# Designing a nanobody against an LpdD-like protein

The target is an LpdD-like chaperone-like domain-containing protein from Oscillospiraceae.

Target sequence: MEAGSYRVSRSGITLEARAAALDEGLTVTVGGGRSHIGSVAIAQPRPSLRGDGSVSCTCSVWNQPGHKDEAVARPVAERLCRALNTVVVVTAGVHLPGADAAQIEAVERLAEELAEKLLEDQKPAG

Starting nanobody, numbered sequentially along its chain: QVQLVESGGGLVQAEGSLRLSCLVSGDTTGTLYMGWYRQAPGKQREFVARITLGGNTEYADSVRGRFTISKDNSKKTLYLQMGSLQPEDTAVYYCRLNSSTSYWGQGTQVTVSS

Predicted structure:
Amino acid sequence: MEAGSYRVSRSGITLEARAAALDEGLTVTVGGGRSHIGSVAIAQPRPSLRGDGSVSCTCSVWNQPGHKDEAVARPVAERLCRALNTVVVVTAGVHLPGADAAQIEAVERLAEELAEKLLEDQKPAG
Amino acid sequence: QVQLVESGGGLVQAEGSLRLSCLVSGDTTGTLYMGWYRQAPGKQREFVARITLGGNTEYADSVRGRFTISKDNSKKTLYLQMGSLQPEDTAVYYCRLNSSTSYWGQGTQVTVSS
């Protein structure tokens, strides 16, 4: 079975995602550098509290002690959950030795780009 | 490995209704979107409606308010409920499933007479 693979890079950081959609739910593994699992995010869809028919989500995160991979796992899970209106589980293991706050913020933005690329690549052109 | 079979097309008078079905078989792992497209004689295939894995929907402006896309995961079936049909809706309607590659059905003819 072939899962989709998606890659984005910026400023020497590369994130790669592999996604597997189930009948109900989506699993995504995000890596960068040496493979591992540093964080897991689970996003569950819910109706927006605004009552306008839009989709929001509730996200739970597990982190291995000392890992900052939530900066990748959470934005990917939340973006995909809202867009697809389904449960999304993201595992993230991104090797970021010595990353400062600015690098972590850059990784969060790159993770959002990765999620958008996944959505756009699977959305058929009209 | 994925097969899509449309049914439910036919001849209908203007202002009438039809419901199209698309039976999906095979491994659909990796599918985030399913949808309907149509191709009228002499025209390019155009988007009609799509539904996400979790049920979010999008419609072409020309059909918004008249057509409803839905799916039944237990029956592996995608539907298009078409109401207030007009002669301009005459086309071959195709089911599409998008994953690592796109899969298309064979199409079902819808003809709307005046």

Every structure and binding effect here is a computed prediction, and nothing is measured.

## Variant 1: L32F/Y33R/T52S

Is L32F/Y33R/T52S bad news for binding compared with the parent, the best design so far?

Prediction: Yes, very bad news, and the starting design remains the parent.

In the parent, CDR1's Leu32 and Tyr33 rest against target Gln122, with Leu32 also reaching Leu84 and Tyr33 reaching Lys123. CDR2's Thr52 packs against target Leu84 and hydrogen-bonds to its backbone. The variant has no reliable pose, and no single replacement can be blamed.

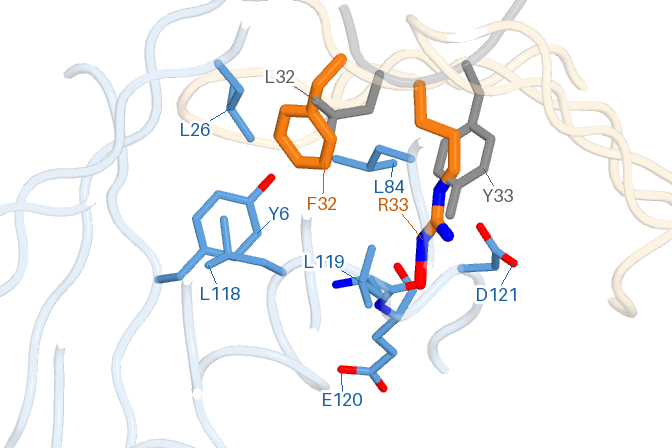
L32F and Y33R near target Leu84, Leu119 and Asp121, with old side chains gray, new ones orange and target residues blue. Only one of the repeated predictions is pictured each time, with dashes for its possible hydrogen bonds; a bond that most other predictions lack is treated as absent in the text.

## Variant 2: Y33M/G54K/E58G

For binding, is Y33M/G54K/E58G an improvement or a regression?

Prediction: A large regression.

The replacements remove Tyr33's ring, end Glu58's salt bridge with target Lys123, and add a long side chain where CDR2's Gly54 hydrogen-bonds to target Leu84 and Asn85. The complex becomes uncertain, and any of them could be responsible.

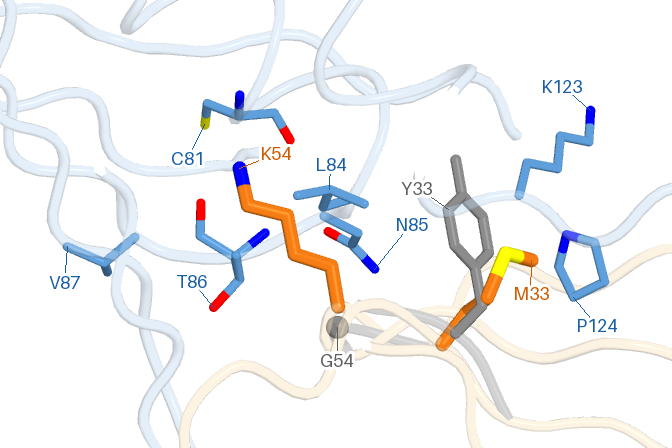
G54K and Y33M overlaid on the parent's pose, near target Leu84, Asn85 and Lys123.

## Variant 3: G54S

True or false: G54S would outperform the parent in binding the target.

Prediction: False, it would fall far short.

The binder's Gly54 makes a backbone-to-backbone hydrogen bond with target Leu84. Serine leaves no dependable binding arrangement, suggesting that this close approach needs glycine's small size or unusual backbone freedom.

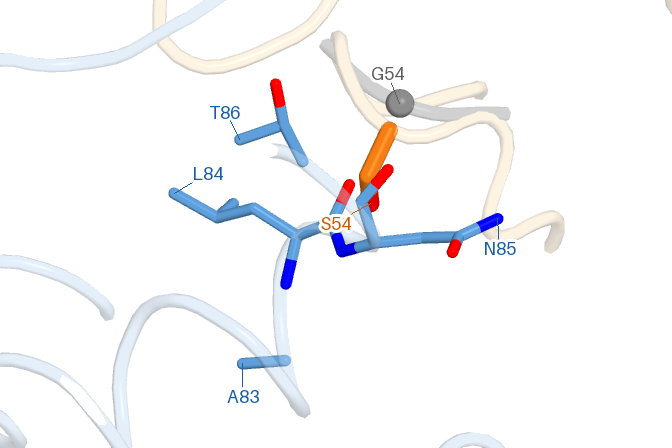
G54S overlaid on the parent's pose, beside target Leu84, Asn85 and Thr86.

## Variant 4: Y33K/T52S/S100L

Is binding gained or reduced with Y33K/T52S/S100L?

Prediction: Greatly reduced.

Lysine puts a positive charge where Tyr33 meets target Lys123, serine removes Thr52's methyl group beside target Leu84, and leucine enlarges CDR3's Ser100, which only grazes target Glu2. Repulsion or lost packing may contribute, but the model is too uncertain to say.

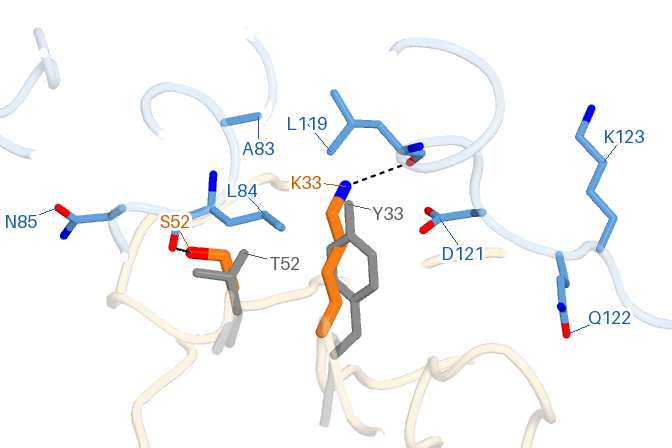
Y33K and T52S near target Leu84, Asp121 and Lys123.

## Variant 5: Y33L

True or false: compared with the parent, Y33L changes binding very little.

Prediction: False; binding deteriorates.

The binder's Tyr33 lies against target Gln122 and Lys123, whereas the leucine variant finds no clear placement. Hydrophobicity alone seems insufficient: tyrosine's flat ring, reach or hydroxyl probably matters.

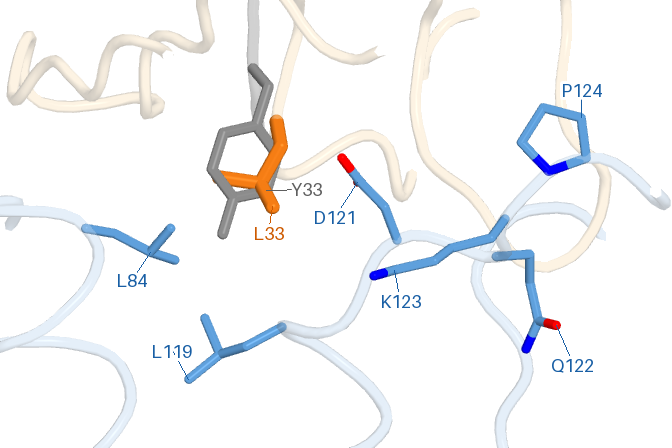
Y33L near target Leu84, Gln122 and Lys123.

## Variant 6: S100T

Does S100T spell trouble for binding?

Prediction: Yes, binding weakens.

Where CDR3's Ser100 brushes target Glu2, threonine packs against target Gly4, Ser5 and Tyr6 and forms a backbone hydrogen bond to Tyr6. Binder Asn56 and Asn98 also gain hydrogen bonds, to target Asn85 and Glu120 respectively. These added contacts do not explain the decline.

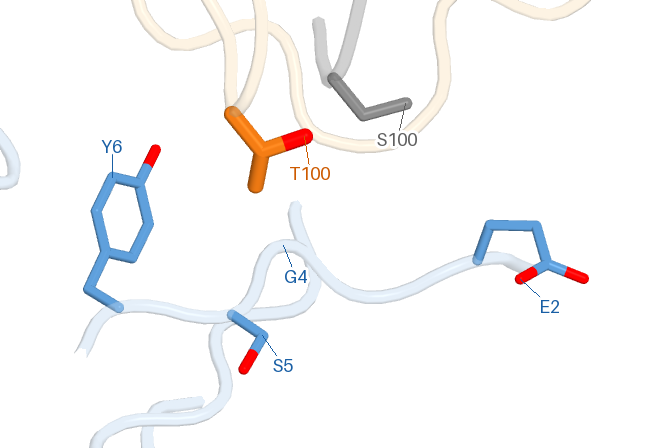
S100T beside target Glu2, Gly4, Ser5 and Tyr6.

## Variant 7: G54A

Is G54A a step forward or backward for binding?

Prediction: A long step backward.

Alanine adds only a methyl group, yet the model can no longer place the binder with confidence. Gly54's backbone bonds to target Leu84 and Asn85 apparently depend on a geometry that even this addition disturbs.

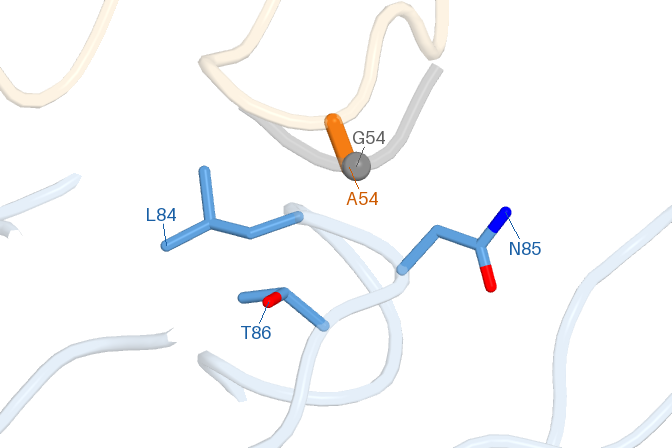
G54A beside target Leu84, Asn85 and Thr86.

## Variant 8: G54N

True or false: G54N would bind better than the parent.

Prediction: False, it would bind far worse.

Asparagine can often substitute for glycine in tight turns. Here it gives no settled pose, so room beside target Leu84 and Asn85 may matter as much as the binder's backbone angles.

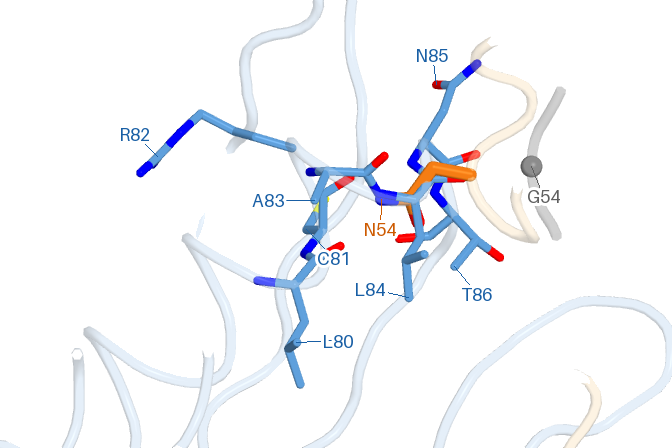
G54N overlaid on the parent's pose, near target Ala83, Leu84 and Asn85.

## Variant 9: S99P

Does S99P strengthen or weaken binding?

Prediction: It weakens binding.

CDR3's Ser99 only skims target Gln122, so little direct contact is at stake, yet the variant's position is unresolved. Proline restricts the backbone and removes its amide hydrogen, which may distort the loop.

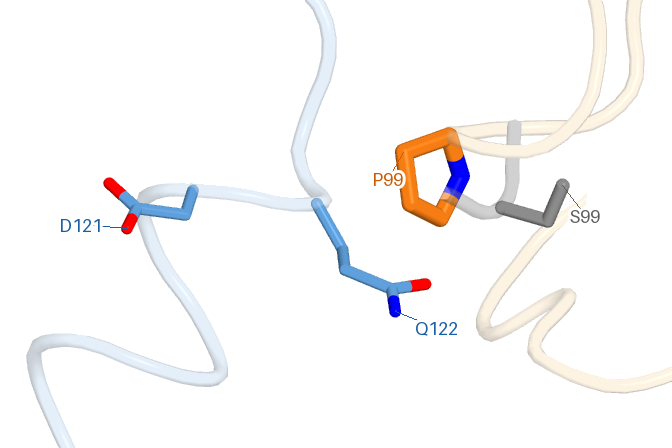
S99P overlaid on the parent's pose, near target Asp121 and Gln122.

## Variant 10: G54D

True or false: G54D leaves binding much as it is.

Prediction: False; binding deteriorates sharply.

Aspartate brings bulk and charge to the binder's backbone contact with target Leu84 and Asn85, and no convincing complex emerges. Since neutral replacements also fare badly, losing glycine is the likelier cause than gaining charge.

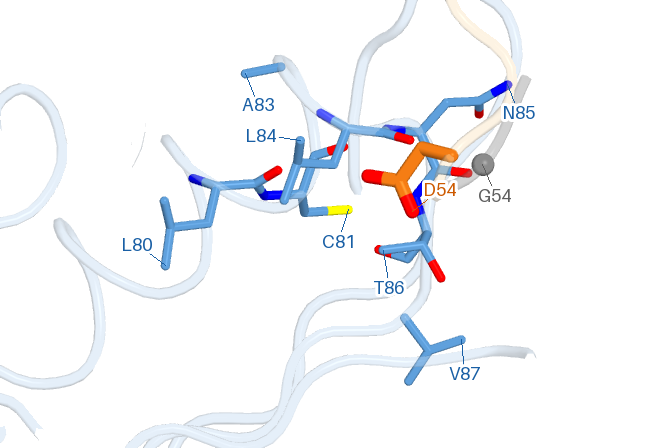
G54D overlaid on the parent's pose, near target Leu84, Asn85 and Thr86.

## Variant 11: N98Q

Is N98Q bad news for binding?

Prediction: Yes, the loss is large.

CDR3's Asn98 hydrogen-bonds to the backbone of target Gln122 and rests on Pro124. Glutamine keeps the amide but extends it by a carbon, and the pose becomes unreliable. The extra length may not fit against the target's C-terminal tail.

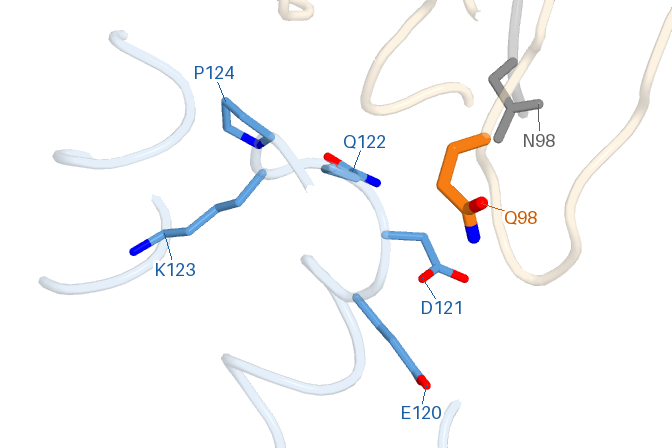
N98Q near target Gln122, Lys123 and Pro124.

## Variant 12: L53G

In terms of binding, is L53G an improvement or a regression?

Prediction: A severe regression.

CDR2's Leu53 packs against target Thr86. With glycine, no trustworthy pose remains. Removing the side chain probably costs nonpolar packing and may loosen the loop that carries Gly54.

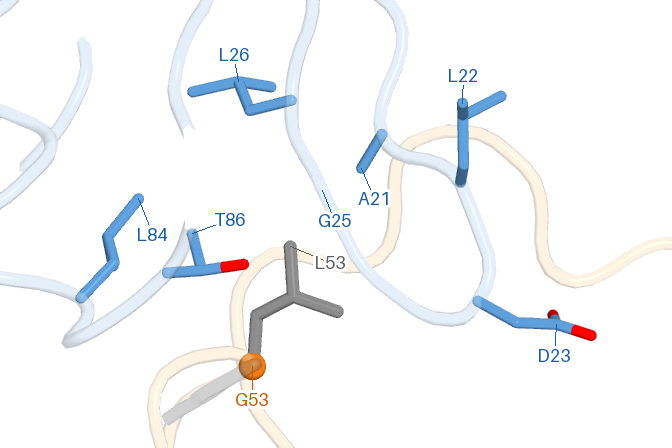
L53G overlaid on the parent's pose, near target Ala21, Leu26 and Thr86.

## Variant 13: N98D

True or false: N98D would outperform the parent.

Prediction: False, the two would roughly tie, so the parent stays.

Aspartate keeps the binder's contact with target Pro124 but loses Asn98's hydrogen bond to the Gln122 backbone. It matches asparagine in size, which suggests that fit matters more here than that bond.

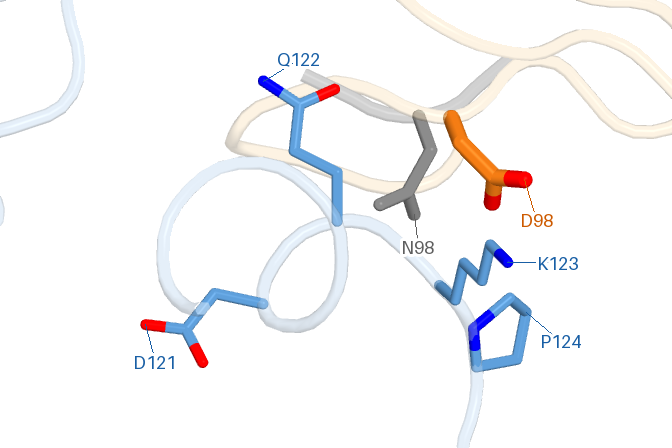
N98D near target Asp121, Gln122 and Pro124.

## Variant 14: E58N

Is binding gained or reduced with E58N?

Prediction: Reduced.

CDR2's Glu58 forms a salt bridge with target Lys123, which also lies close to the binder's positively charged Arg50. Neutral asparagine leaves the docking in doubt, perhaps because nothing now offsets those like charges.

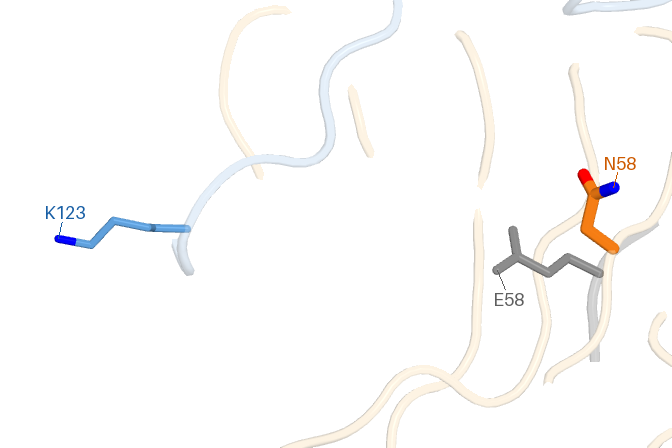
E58N near target Lys123.

## Variant 15: G30S

True or false: G30S makes very little difference to binding.

Prediction: False; binding improves, and this variant becomes the parent.

CDR1's Gly30 makes backbone hydrogen bonds to target Ala21 and Gln122, whereas serine instead packs against target Ala3. Binder Thr29 takes over the backbone bond to Ala21, and Leu53 gains packing against target Ala21 and Leu26. The benefit plausibly comes from the loops reseating against these target strands.

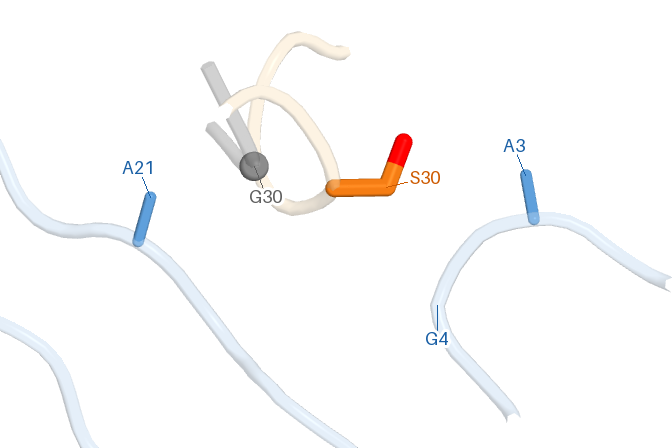
G30S near target Ala3, Gly4 and Ala21.

## Variant 16: Y33V

Does Y33V spell trouble for the binding of the G30S parent?

Prediction: Yes, binding declines, and tyrosine stays.

In this parent, Tyr33 lightly touches target Leu84, Leu119 and Asp121. Valine keeps only a faint contact with Leu84, although binder Ser99 gains a backbone hydrogen bond to target Tyr6. As with leucine, a smaller aliphatic side chain seems unable to span the site.

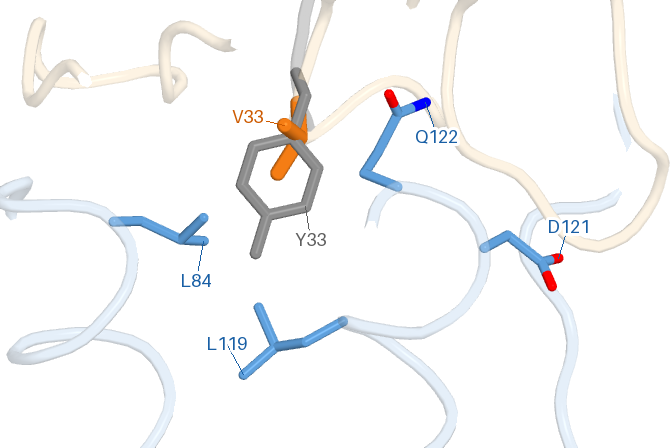
Y33V near target Leu84, Leu119 and Asp121.

## Variant 17: L32E/R50H/G55W

Is L32E/R50H/G55W a step forward or backward for binding?

Prediction: A large step backward.

The parent's Leu32 packs against target Leu26 and Leu84, while in CDR2, Arg50 has no lasting contact and Gly55 just grazes Leu84. The variant cannot be placed reliably. A charge among leucines or a bulky tryptophan in the loop could be costly, but neither is tested alone.

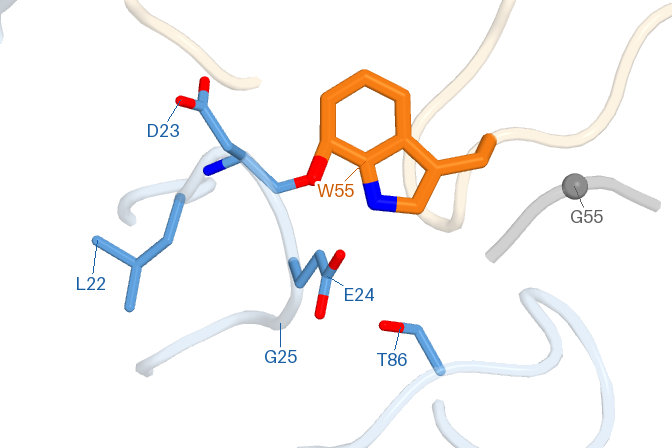
G55W near target Leu22, Asp23 and Thr86.

## Variant 18: T29S/T31I/T52V

True or false: T29S/T31I/T52V would outperform the parent.

Prediction: True, and it becomes the new parent, with Ser30 retained.

In CDR1, Ser29 keeps threonine's backbone bond to target Ala21, and Ile31 touches Ala21 as lightly as threonine does. CDR2's Val52 loses the hydrogen bond to target Leu84 but still packs against it, a natural pairing for a nonpolar side chain. Binder Ser100 gains hydrogen bonds to target Gly4 and Tyr6, plus packing on Tyr6. The credit cannot be divided among the replacements.

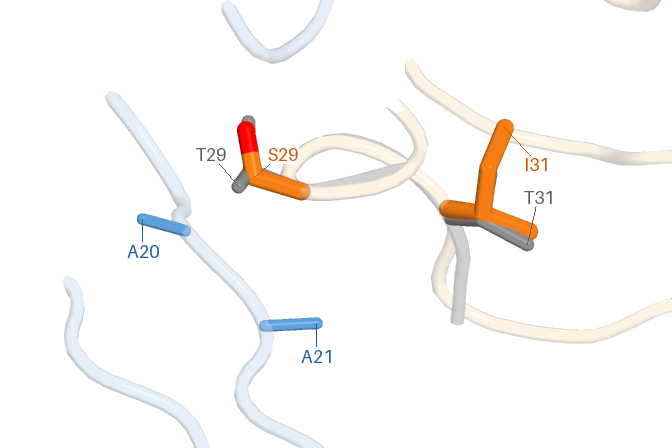
T29S and T31I beside target Ala20 and Ala21.

## Variant 19: N98G

Does N98G strengthen or weaken binding?

Prediction: It strengthens binding, and the replacement is kept.

The parent's Asn98 hydrogen-bonds to the backbone of target Glu120, whereas glycine makes no persistent contact. Binder Ser29 gains packing on target Ala20, and framework Tyr37 on target Lys123. Meanwhile, binder Leu32 loses target Leu26, and Ser100 loses its hydrogen bonds to target Gly4 and Tyr6. This exchange does not clearly explain the gain, but extra room for the target's tail would fit the results with glutamine and aspartate.

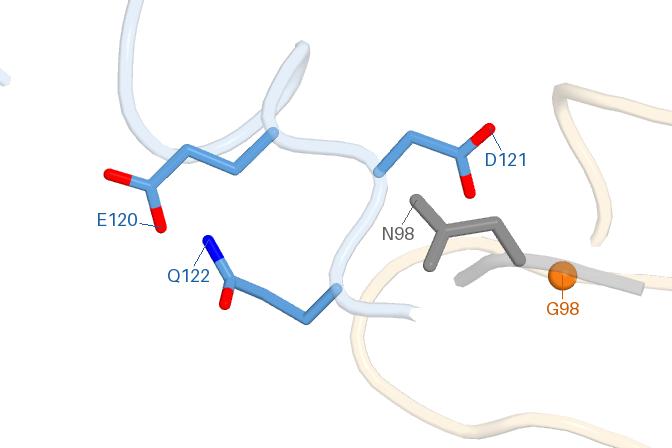
N98G near target Glu120, Asp121 and Gln122.

## The resulting design

The best design overall carries T29S/G30S/T31I/T52V/N98G. It is predicted to bind far better than the starting nanobody, with a confidently modelled interface.

Final sequence: QVQLVESGGGLVQAEGSLRLSCLVSGDTSSILYMGWYRQAPGKQREFVARIVLGGNTEYADSVRGRFTISKDNSKKTLYLQMGSLQPEDTAVYYCRLGSSTSYWGQGTQVTVSS

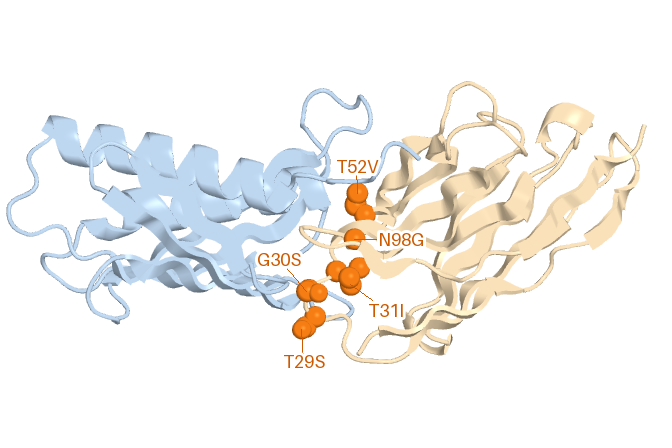
The whole final complex, with the target pale blue, the binder pale orange and side chains that differ from the start as orange spheres.

## What this target wants from a binder

Around target Leu84, the predictions favor close backbone contact surrounded by nonpolar packing. Binder Gly54 supplies the backbone bonds, and every replacement tried there is strongly disfavored. Leu32 and Val52 pack against Leu84, while Leu53 covers target Ala21 and Thr86, and Asn56 hydrogen-bonds to target Asn85. Position 33 favors tyrosine, which in the final model reaches target Leu84, Leu119 and Asp121 and bonds to the Leu119 backbone.

Near target Ala21, the models favor serine over glycine at binder position 30, with residue 29 supplying the backbone hydrogen bond.

Along the target's tail, they favor glycine at binder position 98. In the final model, binder Arg50 and Arg96 form salt bridges with target Asp121, and framework Tyr37, Trp104 and Gln44 meet target Lys123, Pro124 and Gly126 respectively, though none of these contacts is tested alone. Binder Glu58 is preferred over asparagine in the starting design, although its salt bridge is absent from the final model.

The predictions argue against any side chain at binder position 54, stripping Leu53, shrinking Tyr33, lengthening residue 98, proline at 99 and threonine at 100. Extra hydrogen bonds alone are a poor guide to predicted binding on this target.